Client: A tryptophan at the very end of the chain marks one edge of the site on my target, a bacterial helix-turn-helix transcriptional regulator. The binder is a 66-residue minibinder.

Target: MTKKEKILHSYITNIIEDENPKNIFILSSQDISKLIKRIEKLSVNRLSIGPNIEKLSNENFDLFIILDDIHASESSIGTIKNLLSHKIAIFTNFEDDQETNKVMLKLGFQTELIDKNNKLKCFSYNLKTYNNKRTWNNPKGWANPENFDKFRW

Starting design: NEEIEDLLDEIDIQFLLYQRRLRRRFRRRNPNASEEAEAEFEAWLQREYDEFTVWNAELERRLRAQ

Here is the predicted structure of the unmutated complex.
């Protein structure tokens, strides 16, 4: 297993452990049997896997994961965001592409992982977090520089 | 040596997971952070990662010198 694959699998496992979703969809066309075995050890009720979203009408997922082998269009991401899940994690190959970053920001995604050495990036969306940021425009809540040292451990 | 590479890979993974914990903590404590505050936090994370990579390179040199 490559280092990039190890990172991808560990990051996905960590997300699942934190979010404790019961119903997960993974959008991918690659062989993910090692990832599936790792996820099956977690308390997940349903794990669905597919190469596209065409058959996903009338379903709602607690977590929707797009792997780095999928080049999802803005319209597909919009469909997932609006109709299929409130929590989305998108893994992309890190390419120096400012357009992708602009599209993700426009759609309300946040950067979750930046790994330049292994060319892997993850963007996340959570409907609850997105709405909270829309109501905020006050820098008063920003921690002073002393609080930055408290992030080390 | 394959064992050295597996160890270094695991250390890198643990640092990336640590960064995720810090991002979640920052967002939880600062749900209304400005774009400027978020950029300052990410810049700080990048400096922490840069320091970590220096330490990791030194660790690799020591392991391979055994």
């Amino acid at each position: 297993m490559t280092k990039k694959e190890k990172i991808l699998h560990s990051y996905i496992t960590n997300i699942i452990e934190d979010e404790n979703p019961k119903n997960i969809f993974i959008l991918s066309s690659q062989d993910i049997s090692k990832l599936i075995k790792r996820i099956e050890k977690l308390s997940v009720n349903r794990l669905s896997i597919g190469p596209n979203i065409e058959k996903l009408s009338n379903e709602n997922f607690d977590l929707f994961i797009i792997l780095d082998d999928i080049h999802a269009s803005e319209s597909s991401i919009g469909t997932i965001k609006n109709l299929l899940s409130h929590k989305i994690a998108i893994f992309t190959n890190f390419e120096d592409d400012q357009e992708t970053n602009k599209v993700m920001l426009k759609l309300g995604f946040q950067t979750e992982l930046i790994d330049k050495n292994n060319k892997l990036k993850c963007f996340s969306y959570n409907l609850k977090t997105y709405n909270n940021k829309r109501t905020w425009n006050n820098p008063k809540g920003w921690a002073n520089p002393e609080n930055f040292d408290k992030f080390r451990w | 040596n394959e064992e050295i590479e597996d160890l270094l890979d695991e250390i890198d993974i643990q640092f990336l997971l640590y960064q995720r914990r810090l991002r979640r903590r920052f967002r939880r404590r600062n749900p209304n952070a400005s774009e400027e505050a978020e950029a300052e936090f990410e810049a700080w994370l990048q400096r922490e990662y840069d320091e970590f990579t220096v330490w990791n390179a030194e660790l690799e040199r020591r392991l391979r010198a055994q």

Consultant: Every structure and outcome I describe is computed, and none is measured. The binder's first helix runs from target Lys3 and Lys6, past Ile7 and Tyr11, to the acidic Asp18, Glu19 and Glu112. Each step is compared with the reference, the best design so far.

Client: What does N32G do, in the loop between the binder's helices?

Consultant: Predicted affinity is about the same, so Asn32 stays. It rests against target Trp136, whereas glycine, in a shifted pose, only grazes Asn132 and Lys133. The Trp136 contact appears dispensable.

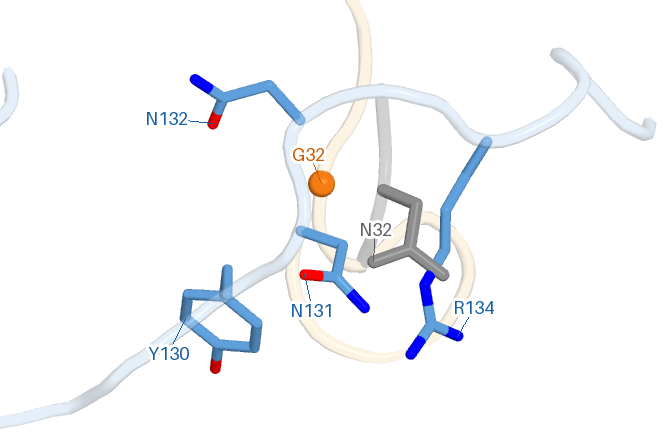
N32G near target Tyr130, Asn131, Asn132 and Arg134 (blue), with the old residue gray, the new one orange and the old binder laid onto the new pose. Only one of the repeated predictions is pictured each time, with dashes for its possible hydrogen bonds; the discussion ignores those that don't recur across predictions.

Client: And D9W, in the first helix?

Consultant: Predicted binding is far weaker, and Asp9 stays. The aspartate forms salt bridges with target Lys3 and Lys6, while the variant cannot be placed reliably. Trading a small anion for a bulky neutral ring probably suits these lysines poorly.

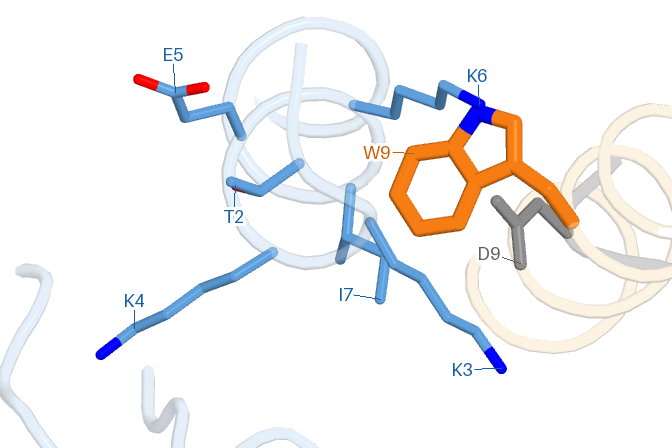
D9W overlaid on the earlier pose, near target Lys3, Lys6 and Ile7.

Client: What about the charge reversal E40R, in the second helix?

Consultant: Predicted affinity hardly changes, so the reference stands. Glu40 skims target Trp142 and Phe148, while arginine lies against Trp142. In the shifted pose, binder Gln14 meets target Trp153, but binder Phe26, Phe41 and Trp44 leave target Phe151.

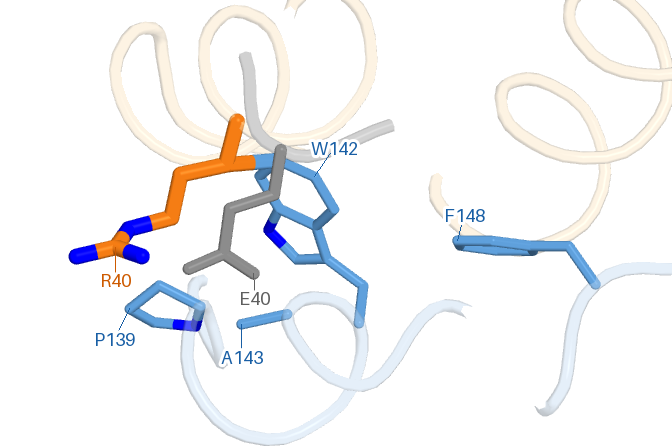
E40R with target Pro139, Trp142, Ala143 and Phe148.

Client: How does the loop mutation N30F fare?

Consultant: Predicted binding is similar, and the mutation is not kept. Asn30 brushes target Trp142, and phenylalanine finds no lasting partner. The pose moves, with binder Tyr18 replacing Phe26, Phe41 and Trp44 against target Phe151.

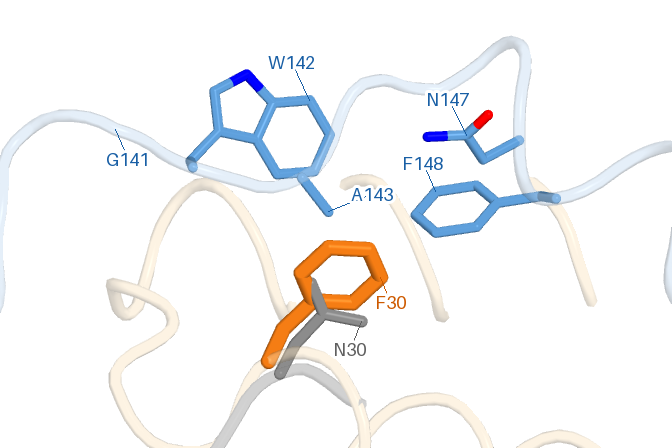
N30F with target Trp142, Asn147 and Phe148.

Client: And S34N, in the same loop?

Consultant: It leaves predicted affinity about level, so Ser34 stays. Serine's faint contact with target Trp136 disappears, and the binder's aromatic contacts with target Phe151 go too, again at no evident cost.

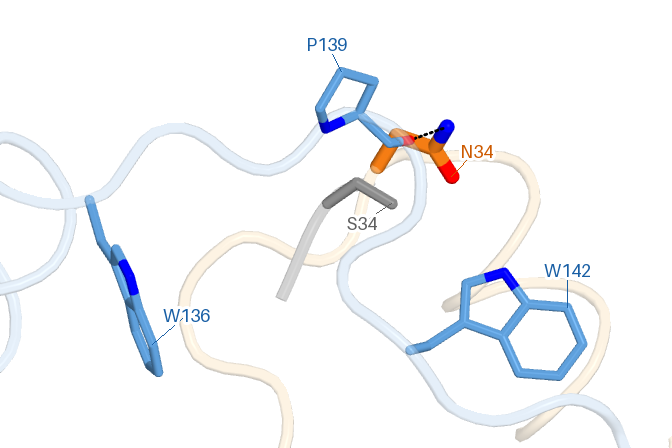
S34N with target Trp136, Pro139 and Trp142.

Client: What happens with I13Y, in the first helix?

Consultant: It is predicted to destabilize the complex greatly and is dropped. Ile13 nestles against target Lys6 and Ile7. The variant has no dependable pose, so I can only infer that tyrosine is too large or too polar there.

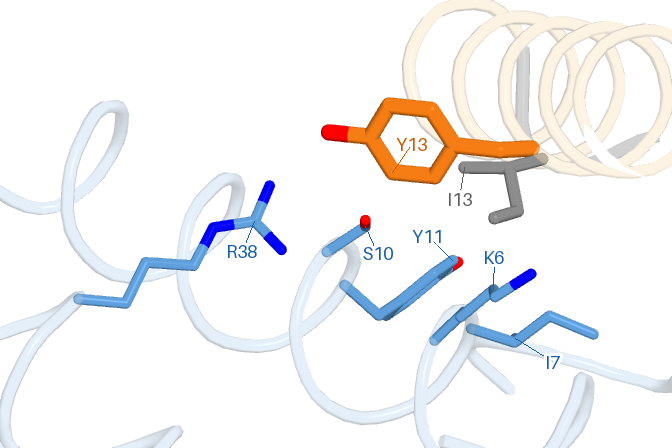
I13Y overlaid on the earlier pose, near target Lys6, Ile7, Ser10 and Tyr11.

Client: And D6W, near the start of that helix?

Consultant: Predicted affinity decreases, so Asp6 stays. Its salt bridge with target Lys6 gives way to a glancing touch from tryptophan in a shifted pose. The lost charge pairing is the likely cost.

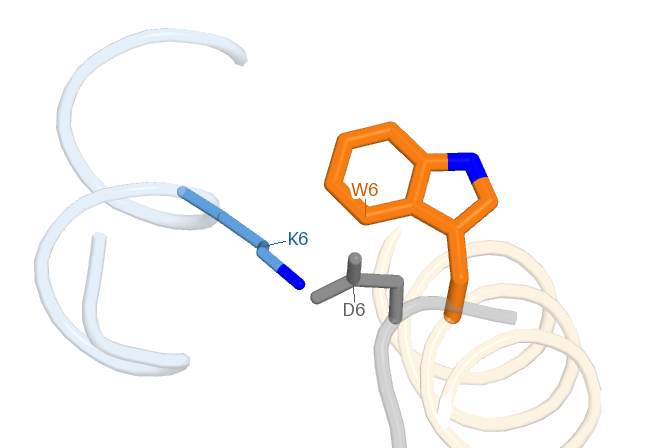
D6W with target Lys6.

Client: What does R20K do, further along the helix?

Consultant: Predicted affinity is far lower, and Arg20 stays. Arginine lies against target Tyr11 and Ile15, hydrogen-bonds to Asn14 and forms salt bridges with Asp18 and Glu112. The lysine variant's placement is uncertain. It keeps the charge, but its amine probably cannot span those partners as the broad guanidinium group does.

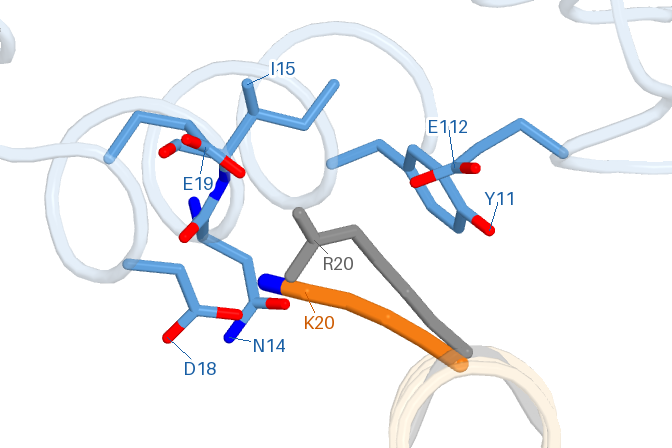
R20K overlaid on the earlier pose, near target Tyr11, Asn14, Ile15, Asp18 and Glu112.

Client: How about E38Y, in the second helix?

Consultant: Predicted binding is stronger, and this becomes the reference. Glu38 has a salt bridge with target Lys133, while tyrosine has no steady partner, so the local contacts do not explain the gain. The shifted pose may: binder Leu16 gains packing and a backbone hydrogen bond with target Tyr11. The shift also releases target Phe151 and brings binder Asp12 near the like charge of target Asp115.

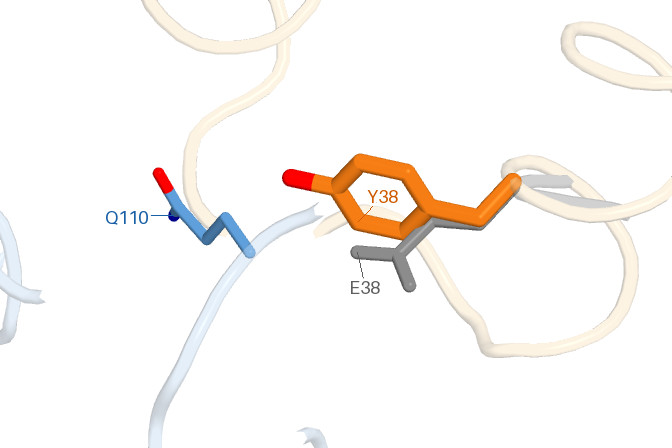
E38Y with target Gln110, the old binder laid onto the new pose.

Client: With Tyr38 in place, what does D12T do in the first helix?

Consultant: Predicted affinity increases, and Thr12 joins the reference. Asp12 forms a salt bridge with target Lys3 but sits close to Asp115. Neutral threonine still lies against Lys3 and hydrogen-bonds to it, plausibly keeping a partner while relieving repulsion. As the pose adjusts, binder Arg25 meets target Trp153 and binder Tyr49 hydrogen-bonds to Asp115, while binder Leu17 leaves target Ser10.

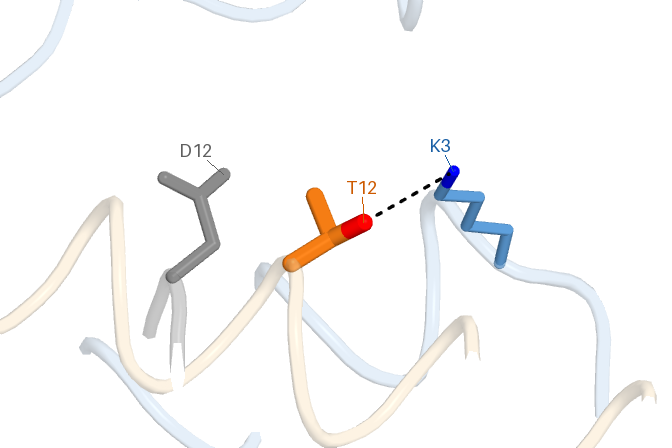
D12T with target Lys3.

Client: And T53N, in the second helix?

Consultant: This step leaves predicted binding essentially unchanged and is not carried forward. Although the pose moves, both side chains only graze target Asn117.

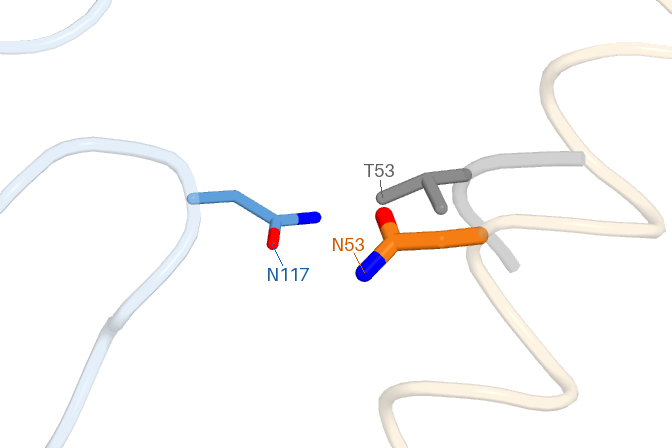
T53N with target Asn117.

Client: What about N30Q, back in the loop?

Consultant: Predicted affinity holds about steady, so Asn30 stays. Neither amide engages the target consistently, and binder Arg25 slips off target Trp153 without apparent penalty.

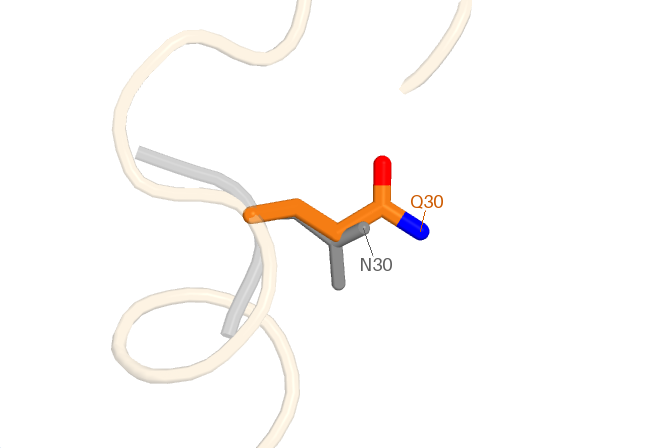
N30Q, the old binder laid onto the new pose, with no target residue near enough to draw.

Client: How does T53S compare with the reference?

Consultant: Predicted binding is much the same, and Thr53 stays. Serine turns a marginal contact with target Asn117 into a hydrogen bond. Binder Leu16 and Tyr49 also gain contacts with target Asp115 and Lys116, respectively, while binder Arg25 loses target Trp153. A new hydrogen bond may bring little when it merely replaces one with water.

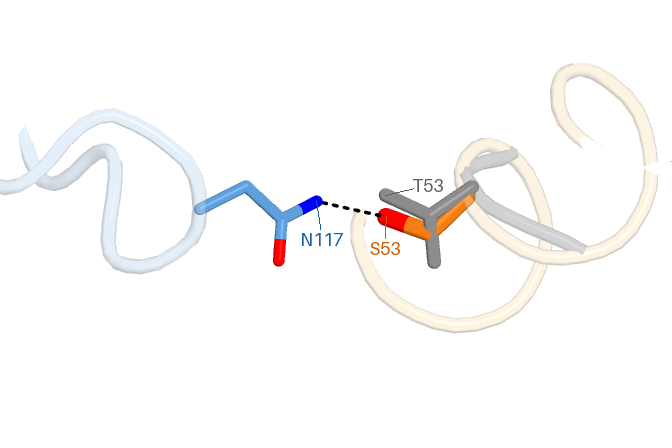
T53S with target Asn117, the old binder laid onto the new pose.

Client: What does D9M do in the first helix?

Consultant: Predicted affinity decreases sharply, so the reference stands. Methionine touches target Lys3 and Ile7 but gives up aspartate's salt bridge with Lys6. In the shifted pose, binder Thr12 loses Lys3 and binder Ile13 loses Lys6. New packing elsewhere, including binder Arg23 against target Ile114, apparently cannot compensate.

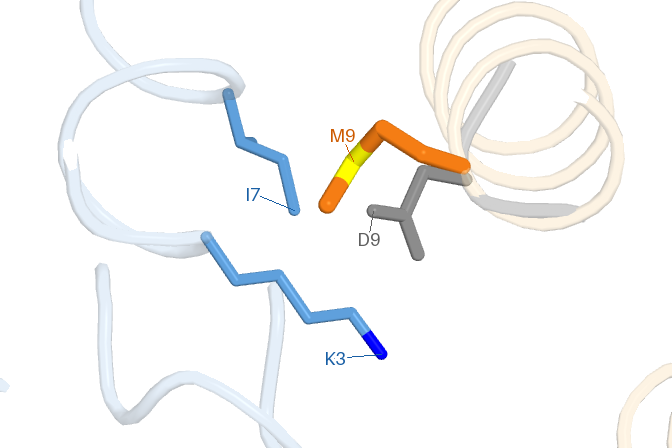
D9M with target Lys3 and Ile7, the old binder laid onto the new pose.

Client: And D9E, at the same position?

Consultant: Predicted binding is far weaker, and Asp9 stays. Aspartate fits against target Lys3 and Lys6, whereas the glutamate variant yields no trustworthy pose despite its matching charge. Together with tryptophan and methionine, this suggests that the position needs a short side chain, probably an acidic one.

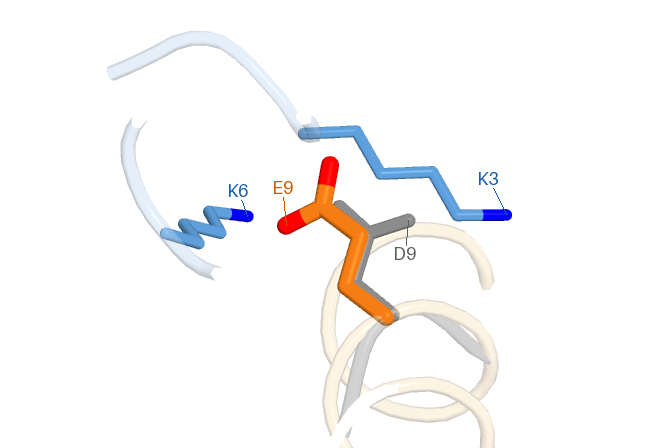
D9E overlaid on the earlier pose, near target Lys3 and Lys6.

Client: What about R29M, at the end of the first helix?

Consultant: There is no appreciable change in predicted affinity, and Arg29 stays. Neither residue holds a contact with the target, though the pose shifts and binder Arg25 parts from target Trp153.

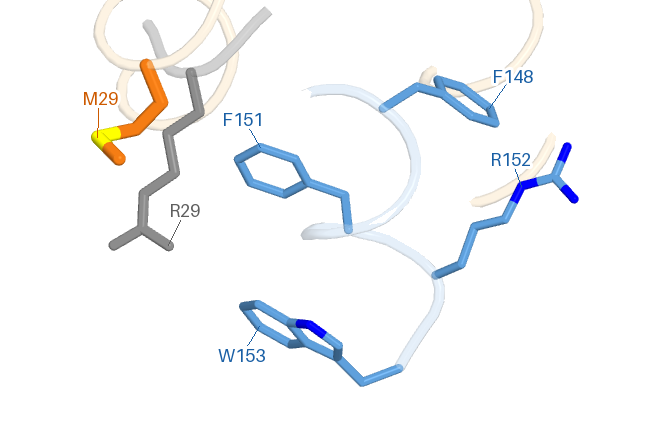
R29M with target Phe148, Phe151, Arg152 and Trp153.

Client: And Y49Q, in the second helix?

Consultant: It is predicted to destabilize the complex, so Tyr49 stays. Tyrosine rests on target Asp115 and hydrogen-bonds to it, while glutamine bonds instead to the backbone of Ile114 and Lys116. The pose shifts and some new packing appears, but binder Leu16 loses its backbone hydrogen bond with target Tyr11, and binder Arg20 leaves target Ile15. The ring may therefore help seat the first helix as well.

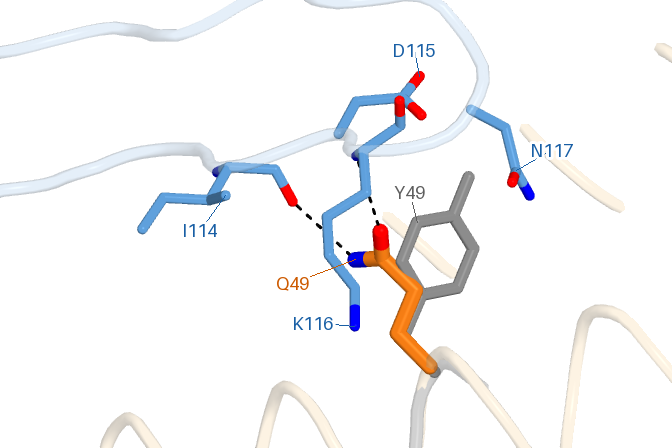
Y49Q with target Ile114, Asp115, Lys116 and Asn117, the old binder laid onto the new pose.

Client: Which design comes out best?

Consultant: The one carrying E38Y and D12T. Its predicted binding is far stronger than the starting design's, and its interface is modelled with confidence.

Final design: NEEIEDLLDEITIQFLLYQRRLRRRFRRRNPNASEEAYAEFEAWLQREYDEFTVWNAELERRLRAQ

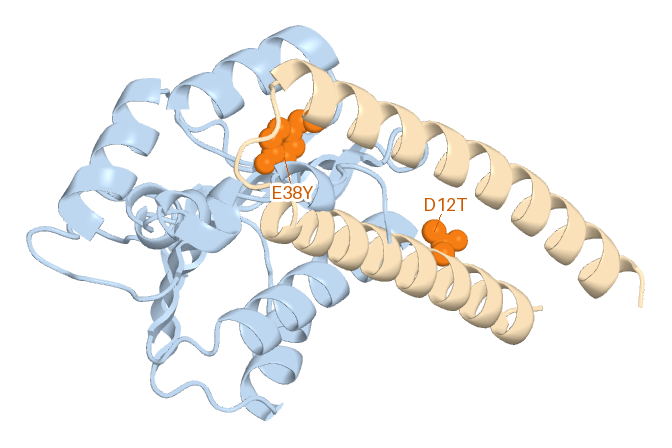
The final complex, with the target pale blue, the binder pale orange and the side chains from D12T and E38Y as orange spheres.

Client: So what does this target want from a binder?

Consultant: The predictions favor a first helix that matches the changing surface beneath it. Facing the target's lysines, they favor aspartates at binder positions 6 and 9, and neutral threonine at 12, where target Asp115 is close. In the middle, aliphatic Ile13, Leu16 and Leu17 cover the patch around target Ile7 and Tyr11. Further on, binder Arg20, Arg23, Arg24 and Arg27 meet the acidic region around target Asp18, Glu19 and Glu112. Within those last two groups, only Ile13 and Arg20 are tested by mutation.

On the second helix, the predictions favor tyrosine at 49, against target Asp115, and tyrosine over glutamate at 38, where the benefit seems indirect. The loop mutations and those at 29, 40 and 53 make little predicted difference, and contacts with the target's aromatic tail, Trp153 included, seem optional. The predictions argue against bulky aromatics at 6, 9 and 13, methionine at 9 and glutamine at 49. They also disfavor glutamate at 9 and lysine at 20, where keeping the charge is not enough and shape appears to matter too.